Q: The target is a lipocalin-like domain-containing protein from Ignavibacteria, with this sequence: MKRNKFLIVLLILATILAGCSKDDNPTSSSGDELVGTWVLTKIILISLGNTELNPAQVGFSGTIIMKSDRTFSATFTDADGPSTDSGTWSAANGKLTLKSSSGDTQVWPYGLSGNKLTIETNLEIPNLGNIPVRLEFTKQ

The starting nanobody is: DVQLQESGGGLVQAGGSLRLSCAASGSVSSFKTMGWWRQAPGKEREFVARISSDGSTLLADSVKGRFTISIDSAENTLALQMNRLKPEDTAVYYCFARLGSVYWGQGTQVTVSS

The two are predicted to dock like this:
């Protein structure tokens, strides 16, 4: 099926995983600040001197709804047009994990400051190809 | 590297029809998706239609029922049949194709006069 750009290809090295959980704490507040509706408001072109791009100028948009029950829903529009995704999320060790109901799992380093959430990834930008970007989402 | 060239744009009266074509330097059957976007003066670029390699299509609500997207394998082109055109369809229409990377054409002007 079509792969969503907000869910980058995880290098599978199942390595991963390192997710050694020592304490099975049934609730964690480490993700509570991520709960909310996040709208993509800026694309930062890291390799081009942090040039800022308004997503709408290239027809891109994105919204991620992160729910307190650790589910998410997302809508995006990129060159292929609109698409949606849903699944579960978690946050640990400065990384945001989204597990799609389709089975894909993506792990991103993220930043959170005030009402801004940033995710670094690679994104296909018209006329520039697949390049490293920082996506900036603003909490609604 | 893939090159895309649109053709078929022009001036047409409201209620009329146009057929846009997009020629590709590679085989159109090799792309995962192909499609069309448009940009009217002073507006943001907007999605119009796509067709996927499995033949499935998606059209924007504003053109559904009026536009049809198709692949012409014999001509090696992507086509957009635009019927019952309205002045608000006036825009530059861009072809795109995905083969890993995304490629764009340079656009063709469609102008619908009232």
């Amino acid at each position: 099926m079509k792969r969503n750009k907000f869910l980058i290809v995880l290098l599978i090295l199942a390595t991963i995983l390192a997710g050694c959980s020592k304490d099975d704490n049934p609730t964690s507040s480490s993700g509570d600040e991520l709960v909310g509706t996040w709208v993509l408001t800026k694309i930062i072109l890291i390799s081009l001197g942090n040039t800022e791009l308004n997503p709408a100028q290239v027809g891109f948009s994105g919204t991620i709804i992160m729910k307190s029950d650790r589910t998410f829903s997302a809508t995006f529009t990129d060159a292929d047009g609109p698409s949606t995704d849903s699944g579960t999320w978690s946050a640990a060790n400065g990384k945001l994990t989204l597990k799609s109901s389709s089975g894909d799992t993506q792990v991103w380093p993220y930043g959170l400051s005030g009402n801004k959430l940033t995710i670094e990834t690679n994104l296909e930008i018209p006329n520039l190809g697949n390049i490293p970007v920082r996506l900036e989402f603003t909490k609604q | 590297d893939v090159q895309l060239q649109e053709s078929g744009g022009g001036l047409v009266q409201a209620g009329g029809s146009l057929r846009l074509s997009c020629a590709a330097s590679g085989s159109v059957s090799s792309f995962k998706t192909m499609g069309w976007w448009r940009q009217a003066p002073g507006k943001e670029r907007e999605f119009v239609a796509r067709i996927s390699s499995d033949g499935s299509t998606l059209l924007a609500d504003s053109v559904k029922g009026r536009f049809t997207i198709s692949i012409d394998s014999a001509e090696n082109t992507l086509a957009l049949q635009m019927n019952r055109l309205k002045p608000e369809d006036t825009a530059v229409y861009y072809c795109f194709a995905r083969l890993g990377s995304v490629y764009w054409g340079q656009g063709t002007q469609v102008t619908v006069s009232s």

A: Every structure and change in binding here is a computational prediction, not an observation.

Q: Numbering sequentially along each chain, does the mutation T33D in the binder's CDR1 tighten or loosen the modelled complex?

A: It loosens it. Neither version settles into a reliable pose, so no contact explains the loss. The starting design remains the template, the best so far, on which each step builds.

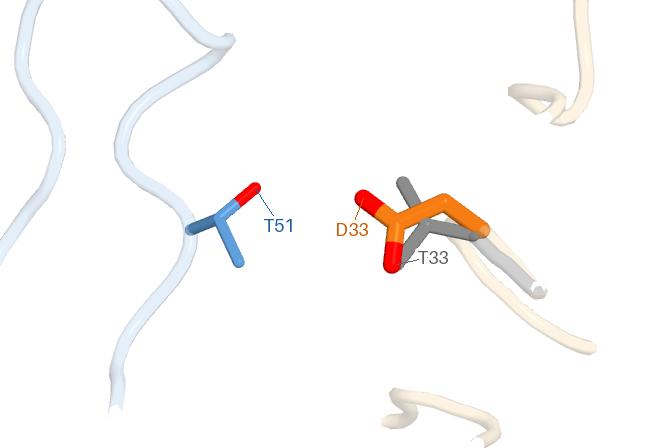
T33D near target T51, with the old side chain gray, the new one orange and target residues blue. Each close-up shows one of several predicted models, with close polar atoms joined by dashes; the discussion ignores those that don't recur across predictions.

Q: Does T33A, together with R50K in CDR2, raise, lower or preserve predicted binding?

A: It lowers it. The pair removes a hydroxyl and shortens a positive side chain, but the pose stays uncertain and neither can be singled out. Both are dropped.

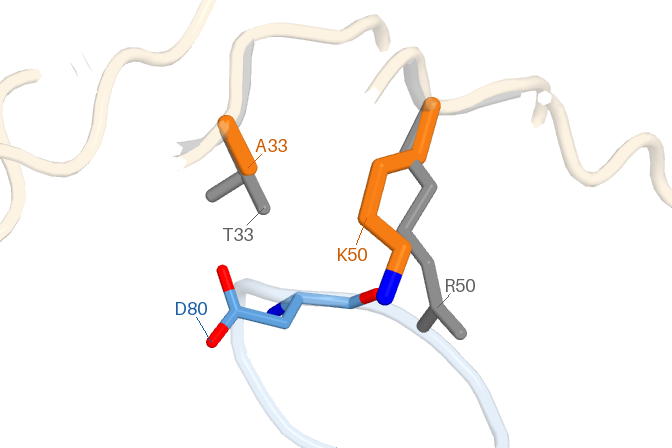
T33A and R50K, with target D80.

Q: Do R98P and S101T in CDR3 make a better or a worse binder?

A: A worse one, by prediction. Proline removes a charge and restricts the loop, though without a dependable pose the cause is unknown. The template stands.

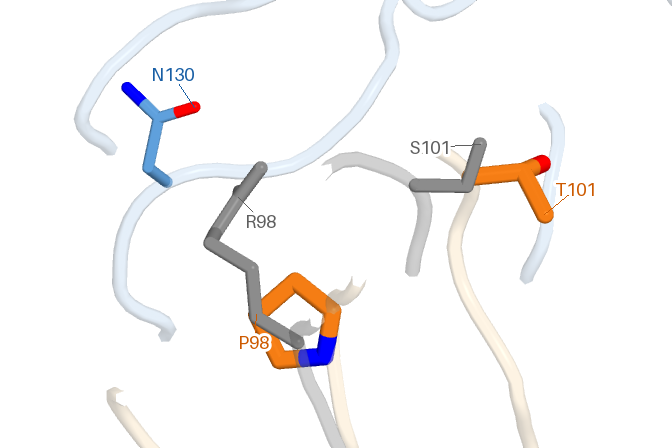
R98P and S101T, with target N130.

Q: In what direction, if any, do F96Y and V102W in CDR3 move binding?

A: Sharply upward in the model, and a well-defined pose appears. Y96 rests against target D80 and hydrogen-bonds to it, using the hydroxyl that phenylalanine lacks. W102 packs against target A79, D80 and E124, offering much more surface than valine. Both plausibly help, but their shares cannot be separated. This becomes the template.

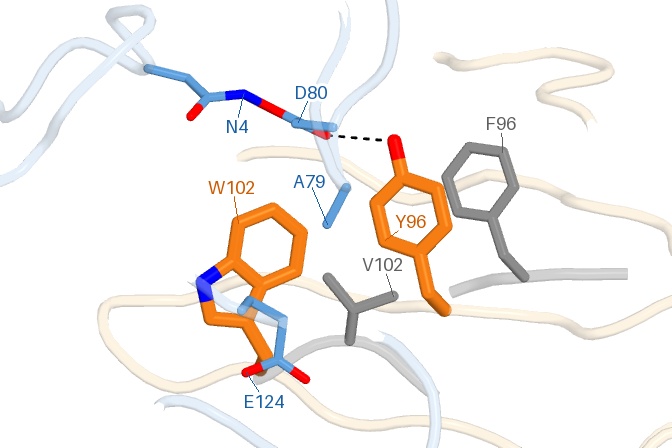
F96Y and V102W, with target N4, A79, D80 and E124.

Q: Does T57I in CDR2 tighten or loosen the modelled complex?

A: It loosens it greatly, and the pose becomes uncertain. Binder T57 has no lasting contact with the target, so the contacts do not explain this. The mutation is dropped.

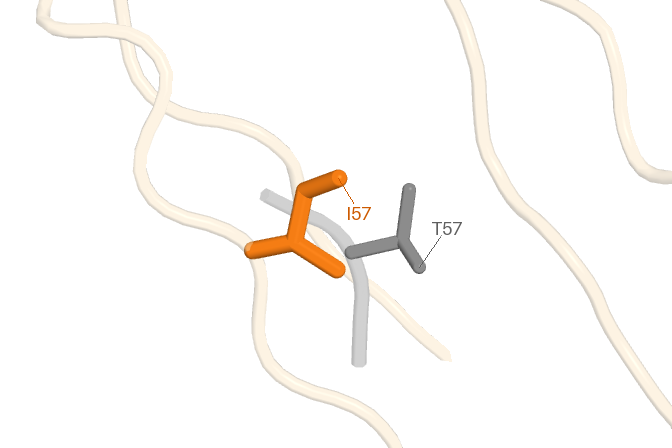
T57I, with no target residue close enough to draw.

Q: Does K32S in CDR1 raise, lower or preserve predicted binding?

A: It lowers it steeply. Binder K32 hydrogen-bonds to the backbone of target K2, and with serine there is no reliable pose. This template may depend on lysine's reach, so K32 stays.

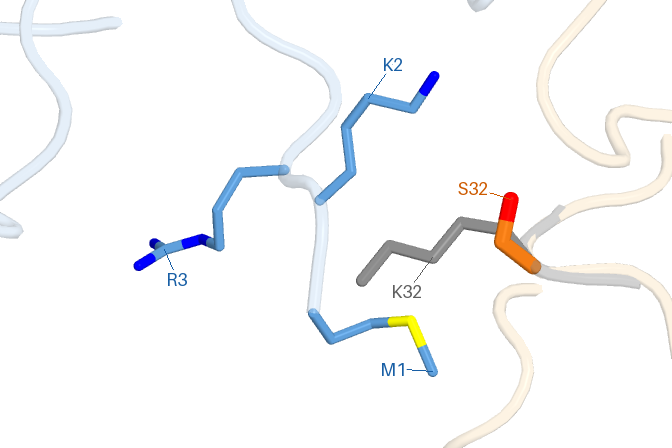
K32S, with target M1, K2 and R3.

Q: Do L58F in CDR2 and Y96K make a better or a worse binder?

A: The prediction is a worse binder. F58 extends leucine's contact with target P82 to S83 and T84, while K96 trades tyrosine's bond and packing with D80 for a bond to the A79 backbone. The pose shifts: binder R50 gains a bond to target S83, and framework W37 leaves G59 and A79 for G81. The new contacts apparently fail to repay those lost, though neither mutation is isolated. Both are dropped.

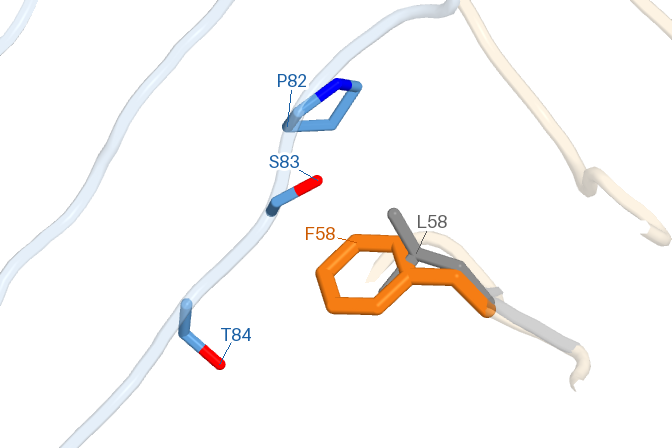
L58F, with target P82, S83 and T84.

Q: In what direction, if any, does T33N move binding?

A: Far downward in the model. Binder T33 touches and hydrogen-bonds to target D80, whereas N33 yields no trustworthy pose. Asparagine can donate hydrogen bonds too, but its longer amide may fit poorly where a hydroxyl sits. The template is unchanged.

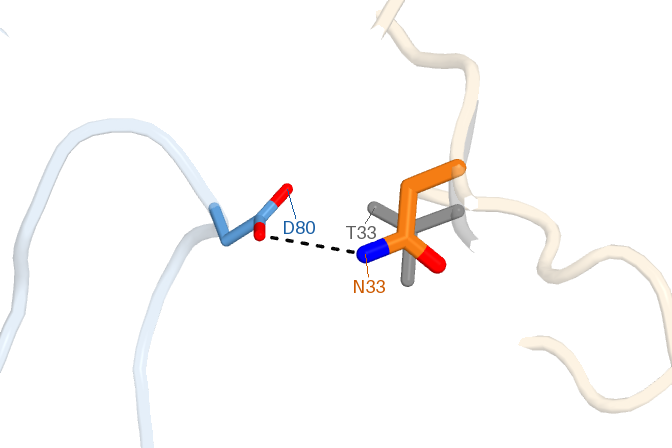
T33N, with target D80.

Q: Does R50K on its own tighten or loosen the modelled complex?

A: It tightens it. Lysine keeps arginine's hydrogen bonds to the backbone of target D80 and P82, while framework W104 loses contact with target P126. The contacts do not explain the gain, though a slimmer side chain may fit more easily. R50K, unsuccessful beside T33A on the starting design, now enters the template.

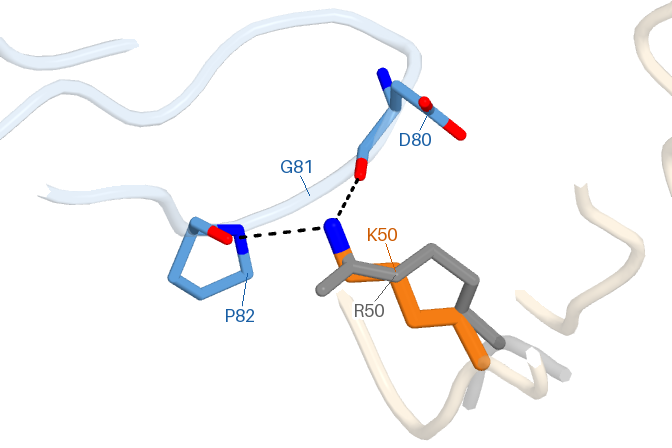
R50K, with target D80, G81 and P82.

Q: Do K32S and T33S together raise, lower or preserve predicted binding?

A: They raise it. S33 keeps threonine's hydrogen bond to target D80 without the packing, and binder K50 loses its bond to P82. In this template K32 has no persistent contact, nor does S32, which may be why lysine is now dispensable. No added contact accounts for the gain, and neither mutation can take sole credit. Both are carried forward.

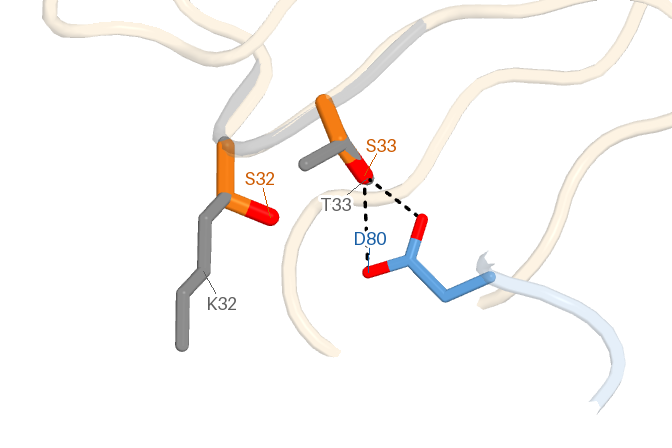
K32S and T33S, with target D80.

Q: Does R98K make a better or a worse binder?

A: Neither; predicted binding stays comparable. Binder R98 forms a salt bridge with target D80, while K98 only grazes it. The bridge therefore seems inessential, perhaps because other binder residues already hold D80. The template keeps R98.

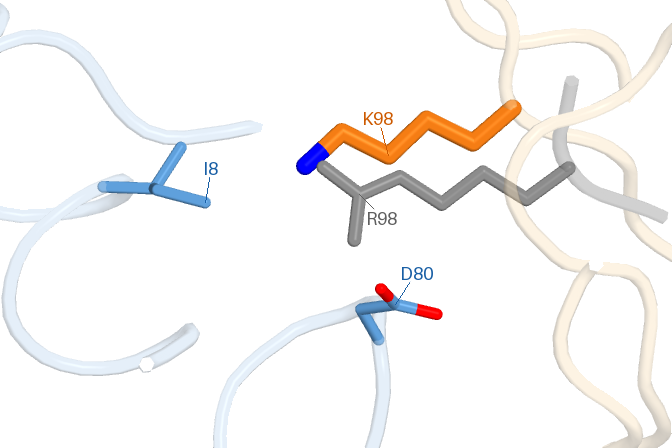
R98K, with target I8 and D80.

Q: In what direction, if any, do T57I and R98K together move binding?

A: In the model it stays about level. K98 again gives up the salt bridge to target D80, and position 57 stays off the interface with either side chain. The earlier harm from T57I evidently depends on the surrounding sequence. Neither mutation is kept.

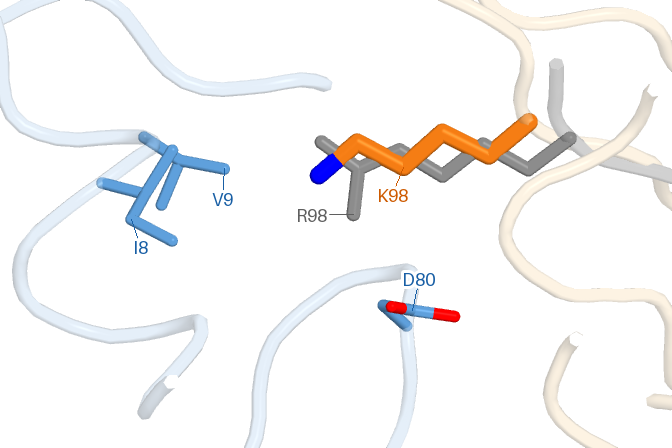
R98K, with target I8, V9 and D80.

Q: Does K50H tighten or loosen the modelled complex?

A: It loosens it markedly, leaving no dependable pose. Binder K50 hydrogen-bonds to the backbone of target D80, as arginine does there. Histidine is shorter, stiffer and mostly neutral, so it probably cannot do the same. K50 stays.

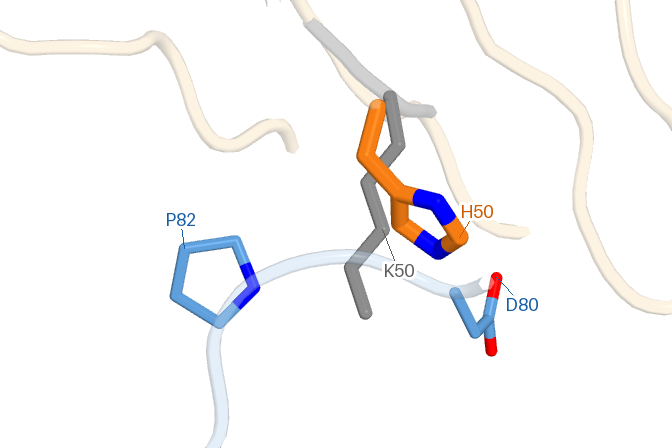
K50H, with target D80 and P82.

Q: Does W102R raise, lower or preserve predicted binding?

A: It lowers it drastically, and the pose is no longer reliable. Binder W102 lies against target A79, D80 and E124. Two acidic neighbors might seem to invite arginine, but the site appears to need the broad, rigid ring more than a charge. W102 stays.

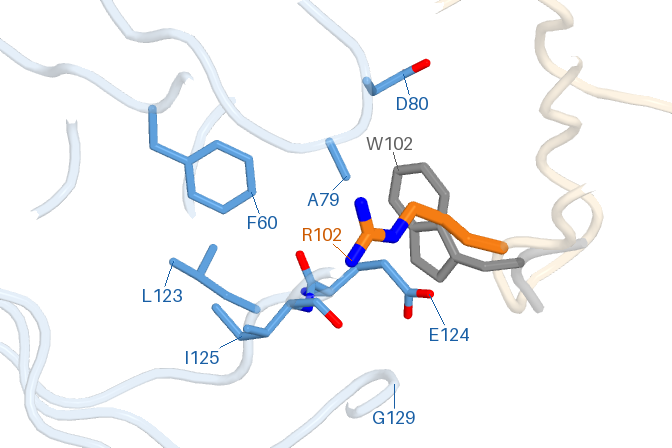
W102R, with nearby target residues including A79, D80 and E124.

Q: Do T57I and S101R make a better or a worse binder?

A: A much worse one, by prediction. Neither position holds a steady target contact before or after, so the contacts give no explanation. T57I is tolerated beside R98K, which casts suspicion on S101R without proving it responsible. Both are dropped.

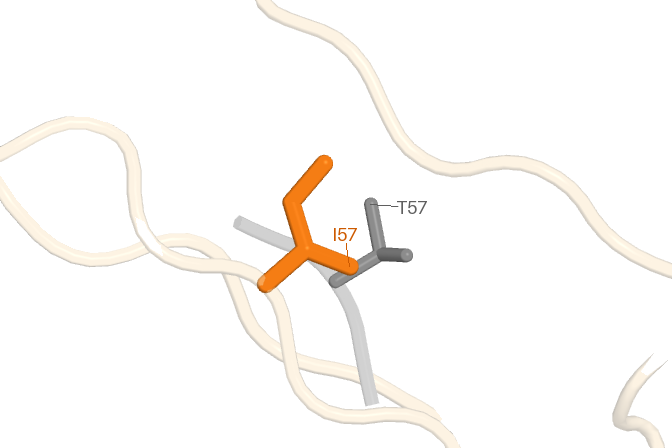
T57I, with no target residue near enough to show.

Q: Which design is best overall?

A: The template carrying K32S, T33S, R50K, F96Y and V102W, which has a confident pose and is predicted to bind far better than the start: DVQLQESGGGLVQAGGSLRLSCAASGSVSSFSSMGWWRQAPGKEREFVAKISSDGSTLLADSVKGRFTISIDSAENTLALQMNRLKPEDTAVYYCYARLGSWYWGQGTQVTVSS

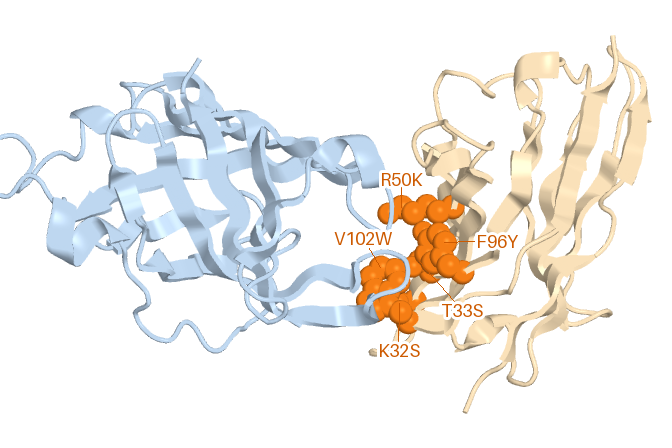
The final complex, with the target pale blue, the binder pale orange and side chains that differ from the start as orange spheres.

Q: What does this target want from a binder?

A: The predictions favor surrounding the loop that carries target D80. That means a small hydroxyl side chain at binder position 33, tyrosine at 96, and a long positive residue at 50 to reach the backbone, preferably lysine. Tryptophan at 102 covers A79, D80 and E124, while arginine and lysine serve about equally at 98.

Around that core, binder L58 and framework F47 pack against target P82. The rest of the framework's share is untested by mutation: W37 covers target G59, F60, D78 and A79, E44 and R45 meet the helix from A56 to V58, and W104 hydrogen-bonds to E124.

The predictions argue against asparagine or aspartate at 33, histidine at 50, arginine at 102, and the pairs L58F with Y96K and T57I with S101R. Positive charge alone appears to be no substitute for fit on this acidic patch. Finally, K32S and T57I fare differently in different designs, so each mutation needs judging in the sequence that will carry it.